# Shaping a minibinder against a PTS system IIA component

The starting design is a 76-residue minibinder that lays its first two helices against a Gat family PTS system IIA component from Bacillota. All structures and outcomes here come from computation, with nothing measured in the laboratory.

Target sequence: MSFQELFKEELIELDIQSHDKIDFFERISSELVEKGYVENSFREAIIARENIYPTGLQLDGFAVAIPHTDVVHIKKPFVAIKRLVEDIDFYQMGTDDVVVPVKDILILGIKEPKNQVGLLSDLMSCFADSEFVRKYRSVNTKESIIDLINNSI

Starting binder: ERRREVIRRIARAFEDVFAEFPDDDDDRVEFKAAFAPLVYSALRGGGFDEDDDDDYADLEDEVDEVFDEKMEEILQ

Computed backbone of the complex, before any changes:
């Protein structure tokens, strides 16, 4: 499956309100279970994994998180993009004590570990590109995000 | 040191991915190419001076060293 095919328009939401990451994970897990992307075990697993291995990343001018969990919890591969109305605190990847105020959360549904390399490689190539990040920050519709991703890499 | 511990924590987070590349040099090169930018993004909020060419080169060396350490552990 190509990088672009992972981004499901039905899983893109640009105006989410959540008061913290636990509230966010409860909400997104319910959606993903209902839409058949993940097992019921996903909710507890994604929360536990983020606590142990934080996924906050600082980009040029704003921050994202890329929460994910073990492949056993995934039914179908996906990337869900959720943009918050107000930032919520995550911790920086590789730490347990550096706060990153995250604007966008990209939930990764990784079905096979080997496919994770391709997804991470393509995603990091996009995030390392300042022009991509500038455009990504500025888009306001699901279609614009999909168009941007389809024209990347 | 603190920076190497950050890099090692990131490597531990992706241990299952590391385990998929026991001896394939092409897959190892591809994963190293994804791993380094992940580390750079994670450390952007602090931990290295990206405008200092010597510190940037030192970070690249540290990432390579930790990556190779993790691959060696998995292959043993």
């Amino acid at each position: 499956m190509s990088f672009q095919e992972l981004f499901k328009e039905e899983l893109i939401e640009l105006d989410i309100q959540s008061h913290d990451k636990i509230d966010f994970f409860e909400r997104i897990s319910s959606e993903l279970v209902e839409k058949g992307y993940v097992e019921n075990s996903f909710r507890e697993a994604i929360i536990a994994r983020e606590n142990i291995y934080p996924t906050g990343l600082q980009l040029d001018g704003f921050a994202v998180a890329i929460p994910h969990t073990d492949v056993v919890h995934i039914k179908k591969p996906f990337v869900a993009i959720k943009r918050l109305v107000e930032d919520i605190d995550f911790y920086q990847m590789g730490t347990d004590d550096v706060v990153v105020p995250v604007k966008d959360i990209l939930i990764l549904g990784i079905k096979e570990p080997k496919n994770q390399v391709g997804l991470l490689s393509d995603l990091m190539s996009c995030f390392a590109d300042s022009e991509f990040v500038r455009k990504y920050r500025s888009v306001n519709t699901k279609e614009s995000i999909i168009d941007l991703i389809n024209n990347s890499i | 040191e603190r920076r190497r511990e950050v890099i090692r924590r990131i490597a531990r987070a992706f241990e299952d991915v590391f385990a998929e590349f026991p001896d394939d040099d092409d897959d190892r090169v591809e994963f190293k190419a994804a791993f380094a930018p992940l580390v750079y993004s994670a450390l952007r909020g602090g931990g290295f001076d990206e405008d200092d060419d010597d510190d940037y080169a030192d970070l690249e060396d540290e990432v390579d060293e930790v990556f190779d350490e993790k691959m060696e552990e998995i292959l043993q």

Helix 1 runs along the target's loop from Met93 to Asp97 and reaches Tyr53 and His68. Helix 2 crosses the target helix bearing Val117, Leu120 and Met124, and ends beside the strand at Leu57 and Gln58. Each design mutates the running best, initially this starting binder, and is compared with it.

## 1. What do Val17→Leu/Leu38→Ile/Arg44→Lys do?

Predicted binding is probably reduced. Leu17 trades the target's Gln116 for Pro113, and Ile38 trades target Leu57 for Leu120. Lys44 keeps the positive charge but lacks arginine's hydrogen bond to the target's Gln58 backbone. That loss may matter, though the mutations cannot be separated.

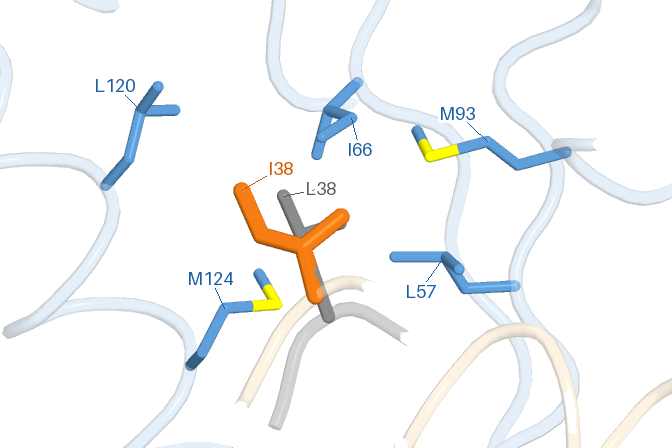
Leu38→Ile, with the old side chain gray, the new one orange, and target residues including Leu57, Met93, Leu120 and Met124 blue. Dashes in these pictures mark polar contacts in a single prediction; some don't hold up in repeat predictions, and the text doesn't count them.

## 2. How does Ile10→Phe fare?

It is predicted to be deleterious. Ile10 in helix 1 rests on the target's Met93 and Gly94, whereas phenylalanine leaves Gly94 and reaches Leu57. Helix 2 also loses contacts with target Lys114, Met124 and Met93, suggesting that the ring is too bulky and shifts the binder.

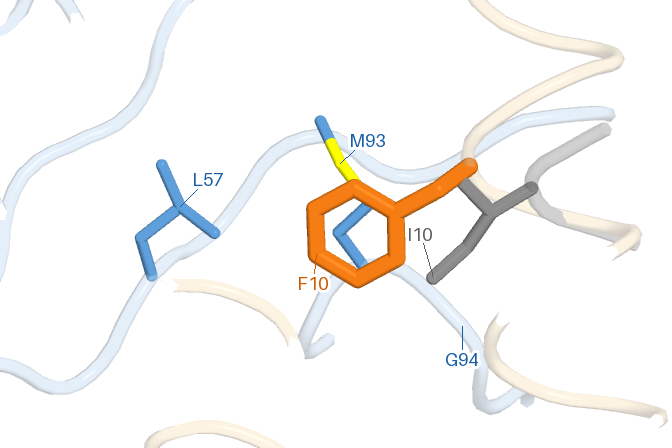
Ile10→Phe beside target Leu57, Met93 and Gly94.

## 3. What comes of Ala13→Gln/Ala34→Pro/Ser41→Ala?

This design comes out ahead in the prediction and becomes the running best. Gln13's longer side chain adds a hydrogen bond to the target's Tyr53 backbone and packs against Met93. In helix 2, Pro34 gains target Val117. Where serine only grazed the target strand, Ala41 sits on Leu57 and forms a backbone hydrogen bond with Gln58. Any of these could contribute.

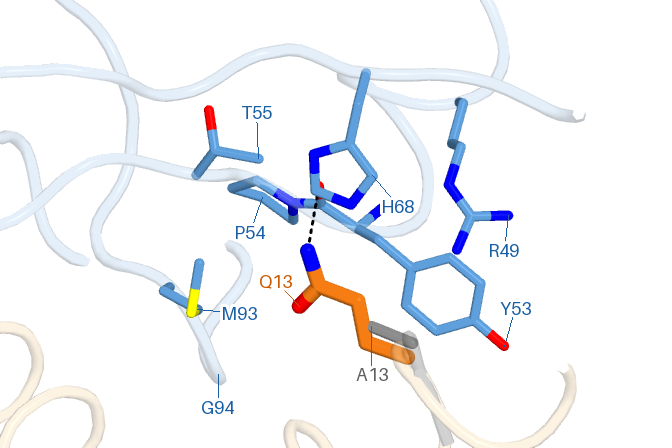
Ala13→Gln among target Arg49, Tyr53, Pro54 and Met93.

## 4. What happens with Arg2→Met/Ile10→Val/Leu43→Tyr?

Predicted binding is greatly reduced, and no reliable bound arrangement emerges. In the running best, Arg2 has no stable contact and Leu43 only brushes the target's Gln92. Shortening Ile10, which covers target Met93 and Gly94, is a plausible cause, but there are no new contacts to judge by.

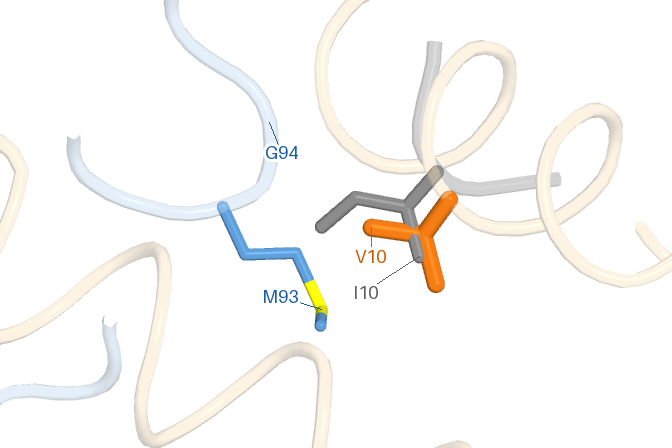
Ile10→Val with target Met93 and Gly94.

## 5. Where do Phe14→Trp/Ala42→Ser/Arg44→Lys lead?

The design falls far behind in the prediction. Trp14 keeps the target's His68 and Leu120 and reaches Ile66, but gives up Met93 and Gln116. Ser42 bonds to the target's Met93 backbone, replacing alanine's packing there and its backbone bond to Gln92. Lys44 hardly meets target Gln58. Looser packing around Met93 may be part of the cost.

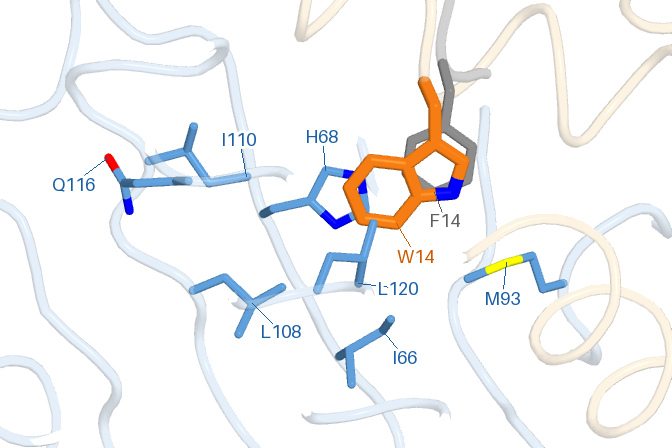
Phe14→Trp amid target Ile66, His68, Met93, Gln116 and Leu120.

## 6. What is the effect of Arg9→Gln/Glu30→Ser/Phe31→Gly?

The set is predicted to be strongly deleterious, and the binder cannot be placed with confidence. Neutral glutamine cannot reproduce Arg9's salt bridge to the target's Asp96. Glycine removes the Phe31 ring from target Val117 and may destabilize helix 2, while Glu30 had little contact to lose. The individual shares are unknown.

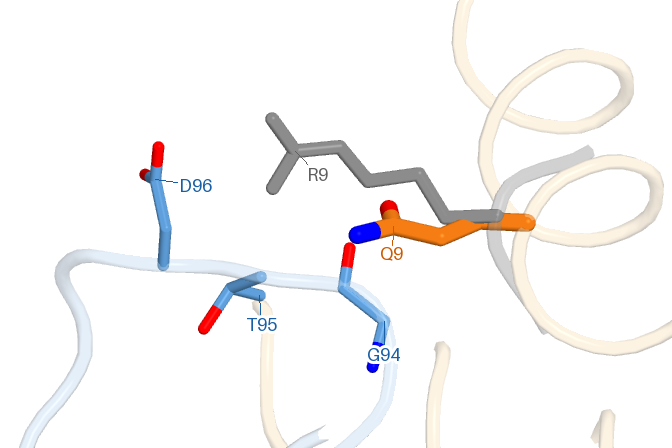
Arg9→Gln by target Gly94, Thr95 and Asp96.

## 7. How about Val6→Ile/Glu30→Arg/Pro37→Glu?

Predicted binding is improved, so all three carry forward. The larger Ile6 extends from the target's Gly94 to Thr95. Arg30 packs on target Val117, which glutamate only skimmed, and Glu37 keeps proline's contact with Met124. Arg9 and Arg44 also gain hydrogen bonds to the target backbone. Fuller packing and a helix 2 with one less proline could both help.

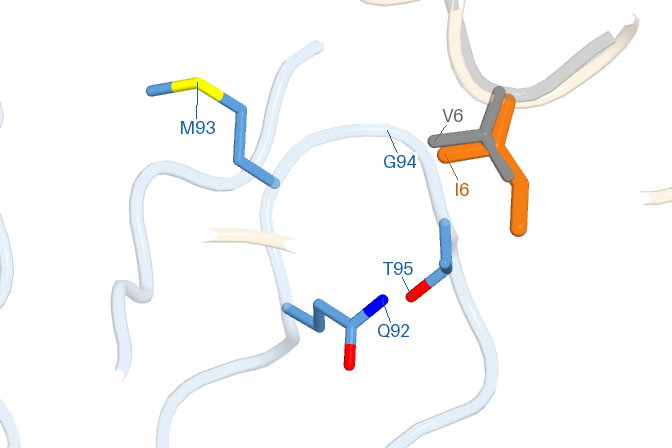
Val6→Ile against target Met93, Gly94 and Thr95.

## 8. What follows from Arg12→Leu/Gln13→Met/Arg44→Ile?

Together they come out behind in the prediction. Leu12 packs more closely on the target's Tyr53, and Met13 reaches His68. However, methionine cannot make Gln13's hydrogen bonds to the backbone of target Tyr53 and Pro54, and Ile44 lets go of Gln58. The added nonpolar contact apparently fails to repay the lost polar bonds.

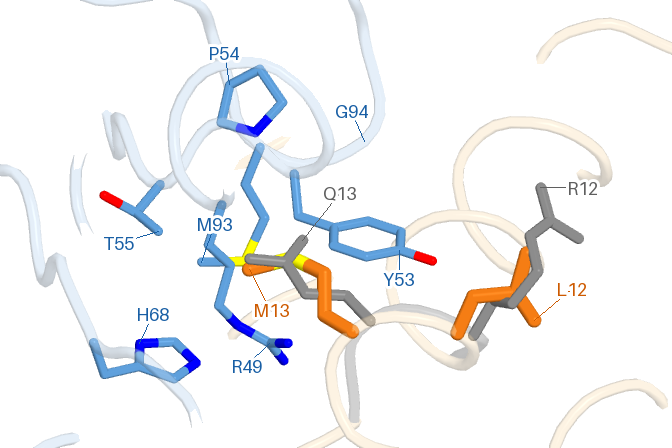
Gln13→Met and Arg12→Leu near target Arg49, Tyr53, Pro54 and His68.

## 9. Does Val29→Glu matter?

Predicted binding is essentially unchanged, and the running best stays. Neither side chain at this helix 2 position holds a contact with the target, which probably explains why the added charge is tolerated.

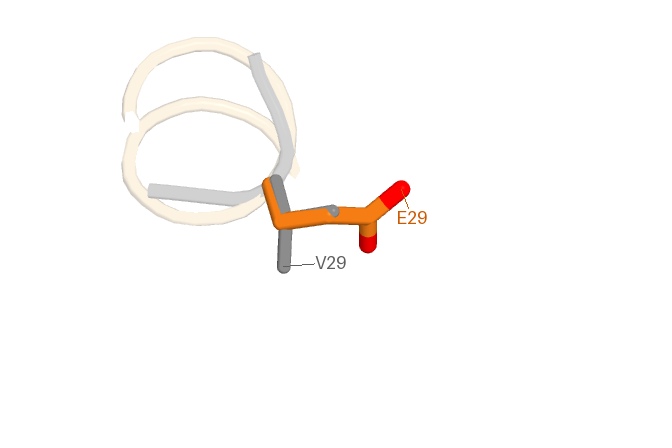
Val29→Glu, with no target residue near enough to show.

## 10. What results from Ile6→Glu/Arg9→Gln/Phe21→Ala?

Predicted binding drops sharply. Glu6 still lies on the target's Gly94 and Thr95, but brings negative charge to an already acidic loop. Gln9 touches target Tyr53 while losing the Asp96 salt bridge and the bond to Ile52's backbone. Ala21, in the loop after helix 1, no longer reaches target Val117. Poorer charge matching and lost packing may add up.

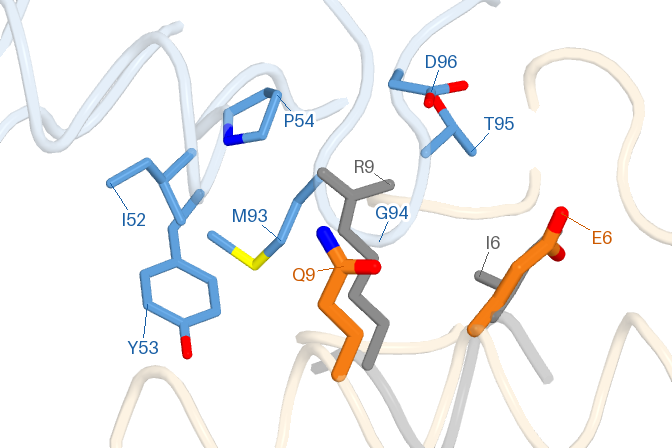
Arg9→Gln and Ile6→Glu near target Tyr53, Gly94, Thr95 and Asp96.

## 11. How do Phe14→Leu/Arg30→Met/Glu37→Asp compare?

They are predicted to be deleterious. Phe14 packs against the target's His68, Met93 and Leu120, but leucine only brushes Gln116 and Leu120. Met30 leaves target Val117, while Asp37 stays on Met124. The lost packing at positions 14 and 30 is the likelier explanation.

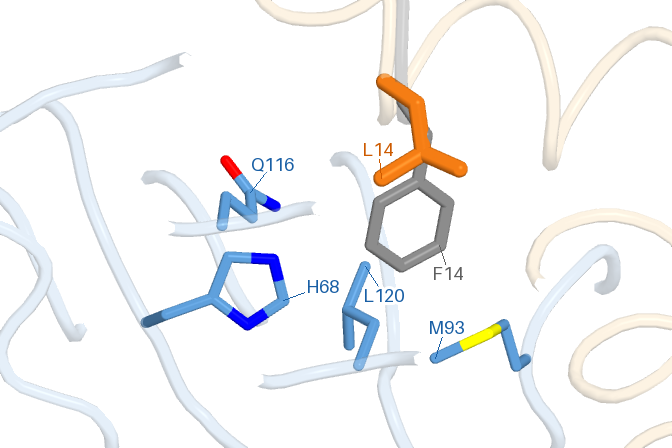
Phe14→Leu facing target His68, Met93, Gln116 and Leu120.

## 12. What does Glu37→Asp do alone?

It is predicted to be neutral and is not kept. The shorter acid still touches the target's Met124, so length seems to matter little here. This points to the other mutations as the source of design 11's decline.

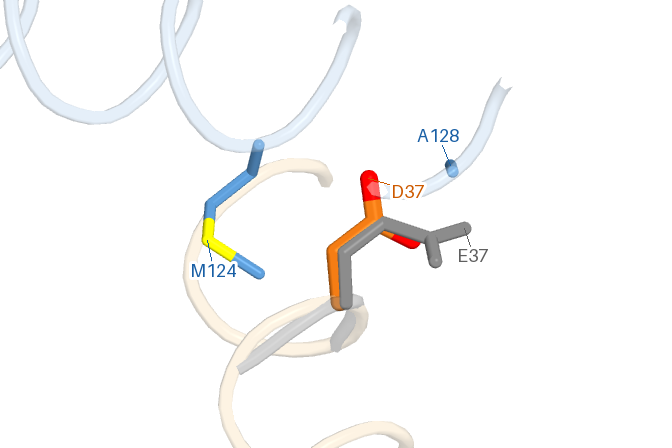
Glu37→Asp beside target Met124 and Ala128.

## 13. What about Asp27→Leu?

The mutation is predicted to be beneficial and joins the running best. The contacts do not explain why: neither residue steadily touches the target, and the links from Arg9 to target Ile52 and Phe31 to target Leu120 disappear. Leucine favors helices more than aspartate does, so it may steady helix 2.

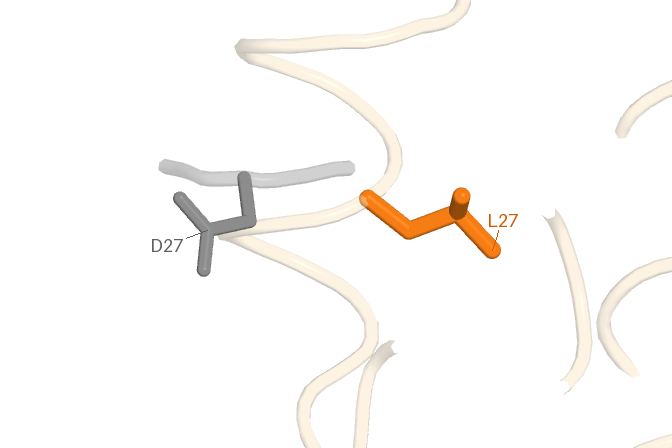
Asp27→Leu, with no target residue close enough to draw.

## 14. How does Glu20→Asp turn out?

It comes out about level in the prediction and is not adopted. Glu20, at the end of helix 1, rests on the target's Pro113, which the shorter aspartate scarcely reaches. This edge contact seems to contribute little.

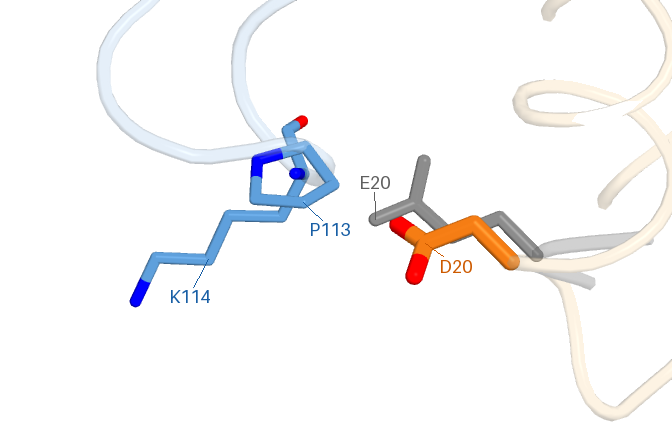
Glu20→Asp near target Pro113 and Lys114.

## 15. What do Arg12→Glu/Gly45→Ala/Asp61→Ala bring?

Predicted binding is about unchanged, so none is kept. Glu12 gains a hydrogen bond to the target's Tyr53, and Ala45's methyl group meets target Leu57, Gln58, Gln92 and Val100. Position 61 in helix 3 stays clear of the interface. Arg9 loses its salt bridge to target Asp96, so gains and losses may cancel.

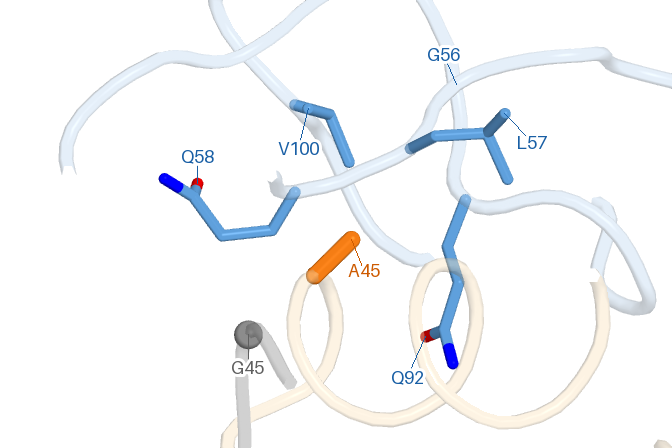
Gly45→Ala among target Leu57, Gln58, Gln92 and Val100.

## 16. Does Asp54→Glu make a difference?

The prediction is neutral, leaving the running best in place. The mutation preserves the charge at a helix 3 position where neither residue engages the target.

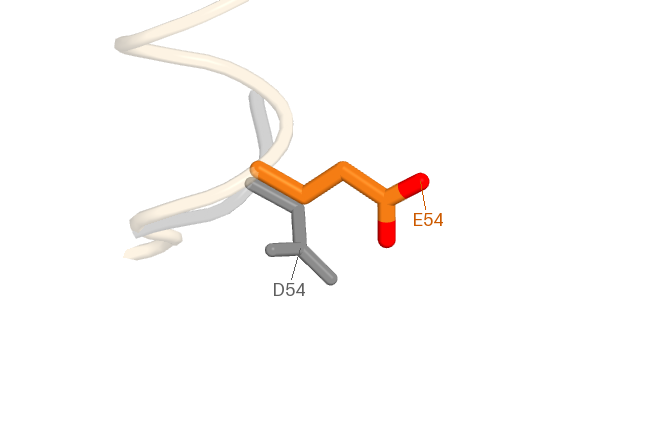
Asp54→Glu, with no target residue in drawing range.

## 17. What is the result of Glu20→Asp/Gly45→Ala/Asp49→Phe?

Predicted binding is reduced. Asp20 bonds to the target's Lys114 backbone and Ala45 touches Gln92, but Ala41 loses its hold on target Leu57 and Gln58. The first two mutations appeared in neutral designs, so suspicion falls on Phe49, a hydrophobic loop residue with no target partner, although it is not tested alone.

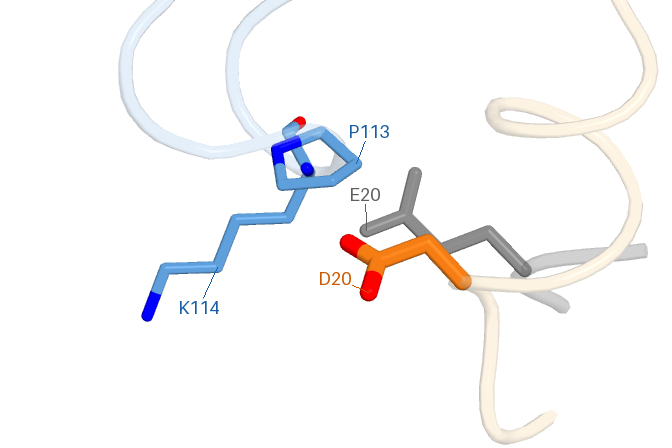
Glu20→Asp alongside target Pro113 and Lys114.

## 18. How does Phe14→Met perform?

It comes out behind in the prediction. Methionine loses the target's Met93 and only grazes His68 and Leu120, and Val17 slips off target Val117. Taken with the leucine and tryptophan designs, this isolated mutation suggests that the site suits phenylalanine's particular size and flat shape.

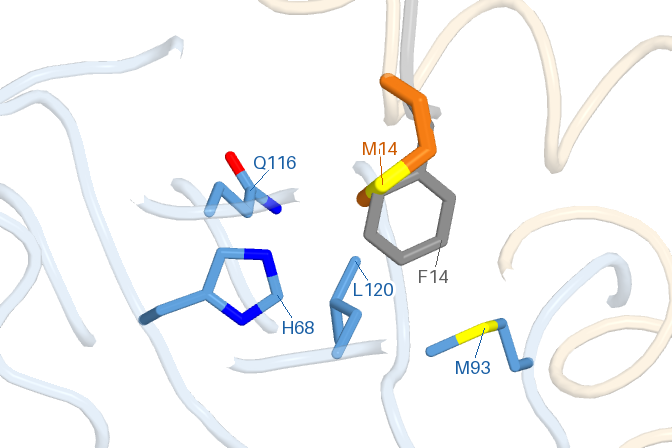
Phe14→Met with target His68, Met93, Gln116 and Leu120.

## What does this target want from a binder?

The overall best is design 13, carrying Val6→Ile/Ala13→Gln/Asp27→Leu/Glu30→Arg/Ala34→Pro/Pro37→Glu/Ser41→Ala. Its predicted binding is greatly improved over the start, and its interface is modelled with confidence.

Final binder: ERRREIIRRIARQFEDVFAEFPDDDDLRVRFKAPFAELVYAALRGGGFDEDDDDDYADLEDEVDEVFDEKMEEILQ

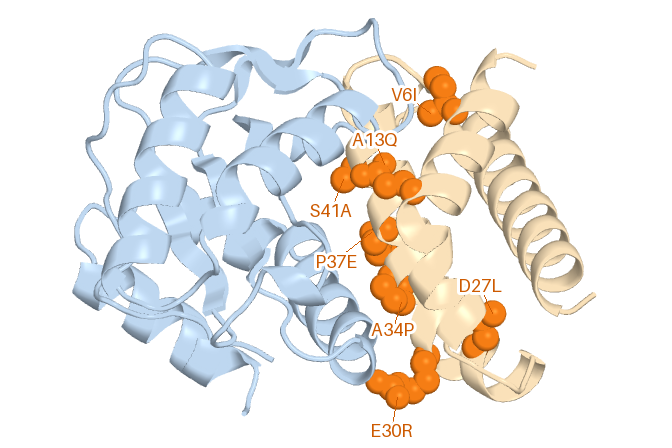
The whole final complex, with the target pale blue, the binder pale orange, and side chains that differ from the start as orange spheres.

The predictions favor a closely fitted nonpolar center around the target's Met93. The clearest evidence is for binder Ile10 and Phe14, with Leu38 and Ala42 packing alongside. Ile6 covers target Gly94 and Thr95, while Val17, Phe21, Arg30 and Phe31 gather around target Val117. Pro34 and Glu37 continue along that target helix, and a small Ala41 fits against the strand.

Around this center, the predictions favor polar side chains with partners: Gln13 for the target backbone at Tyr53 and Pro54, Arg44 for that of Gln58, and Arg9 near the acidic loop at Asp96. These preferences rest on combined mutations and are less certain. Leucine is favored at binder position 27 despite having no stable contact, and positions 20, 29, 37 and 54 tolerate the acidic replacements tried.

The predictions argue against resizing Ile10, replacing Phe14, stripping the rings from positions 21 and 31, and trading backbone-directed hydrogen bonds for extra hydrophobic contact.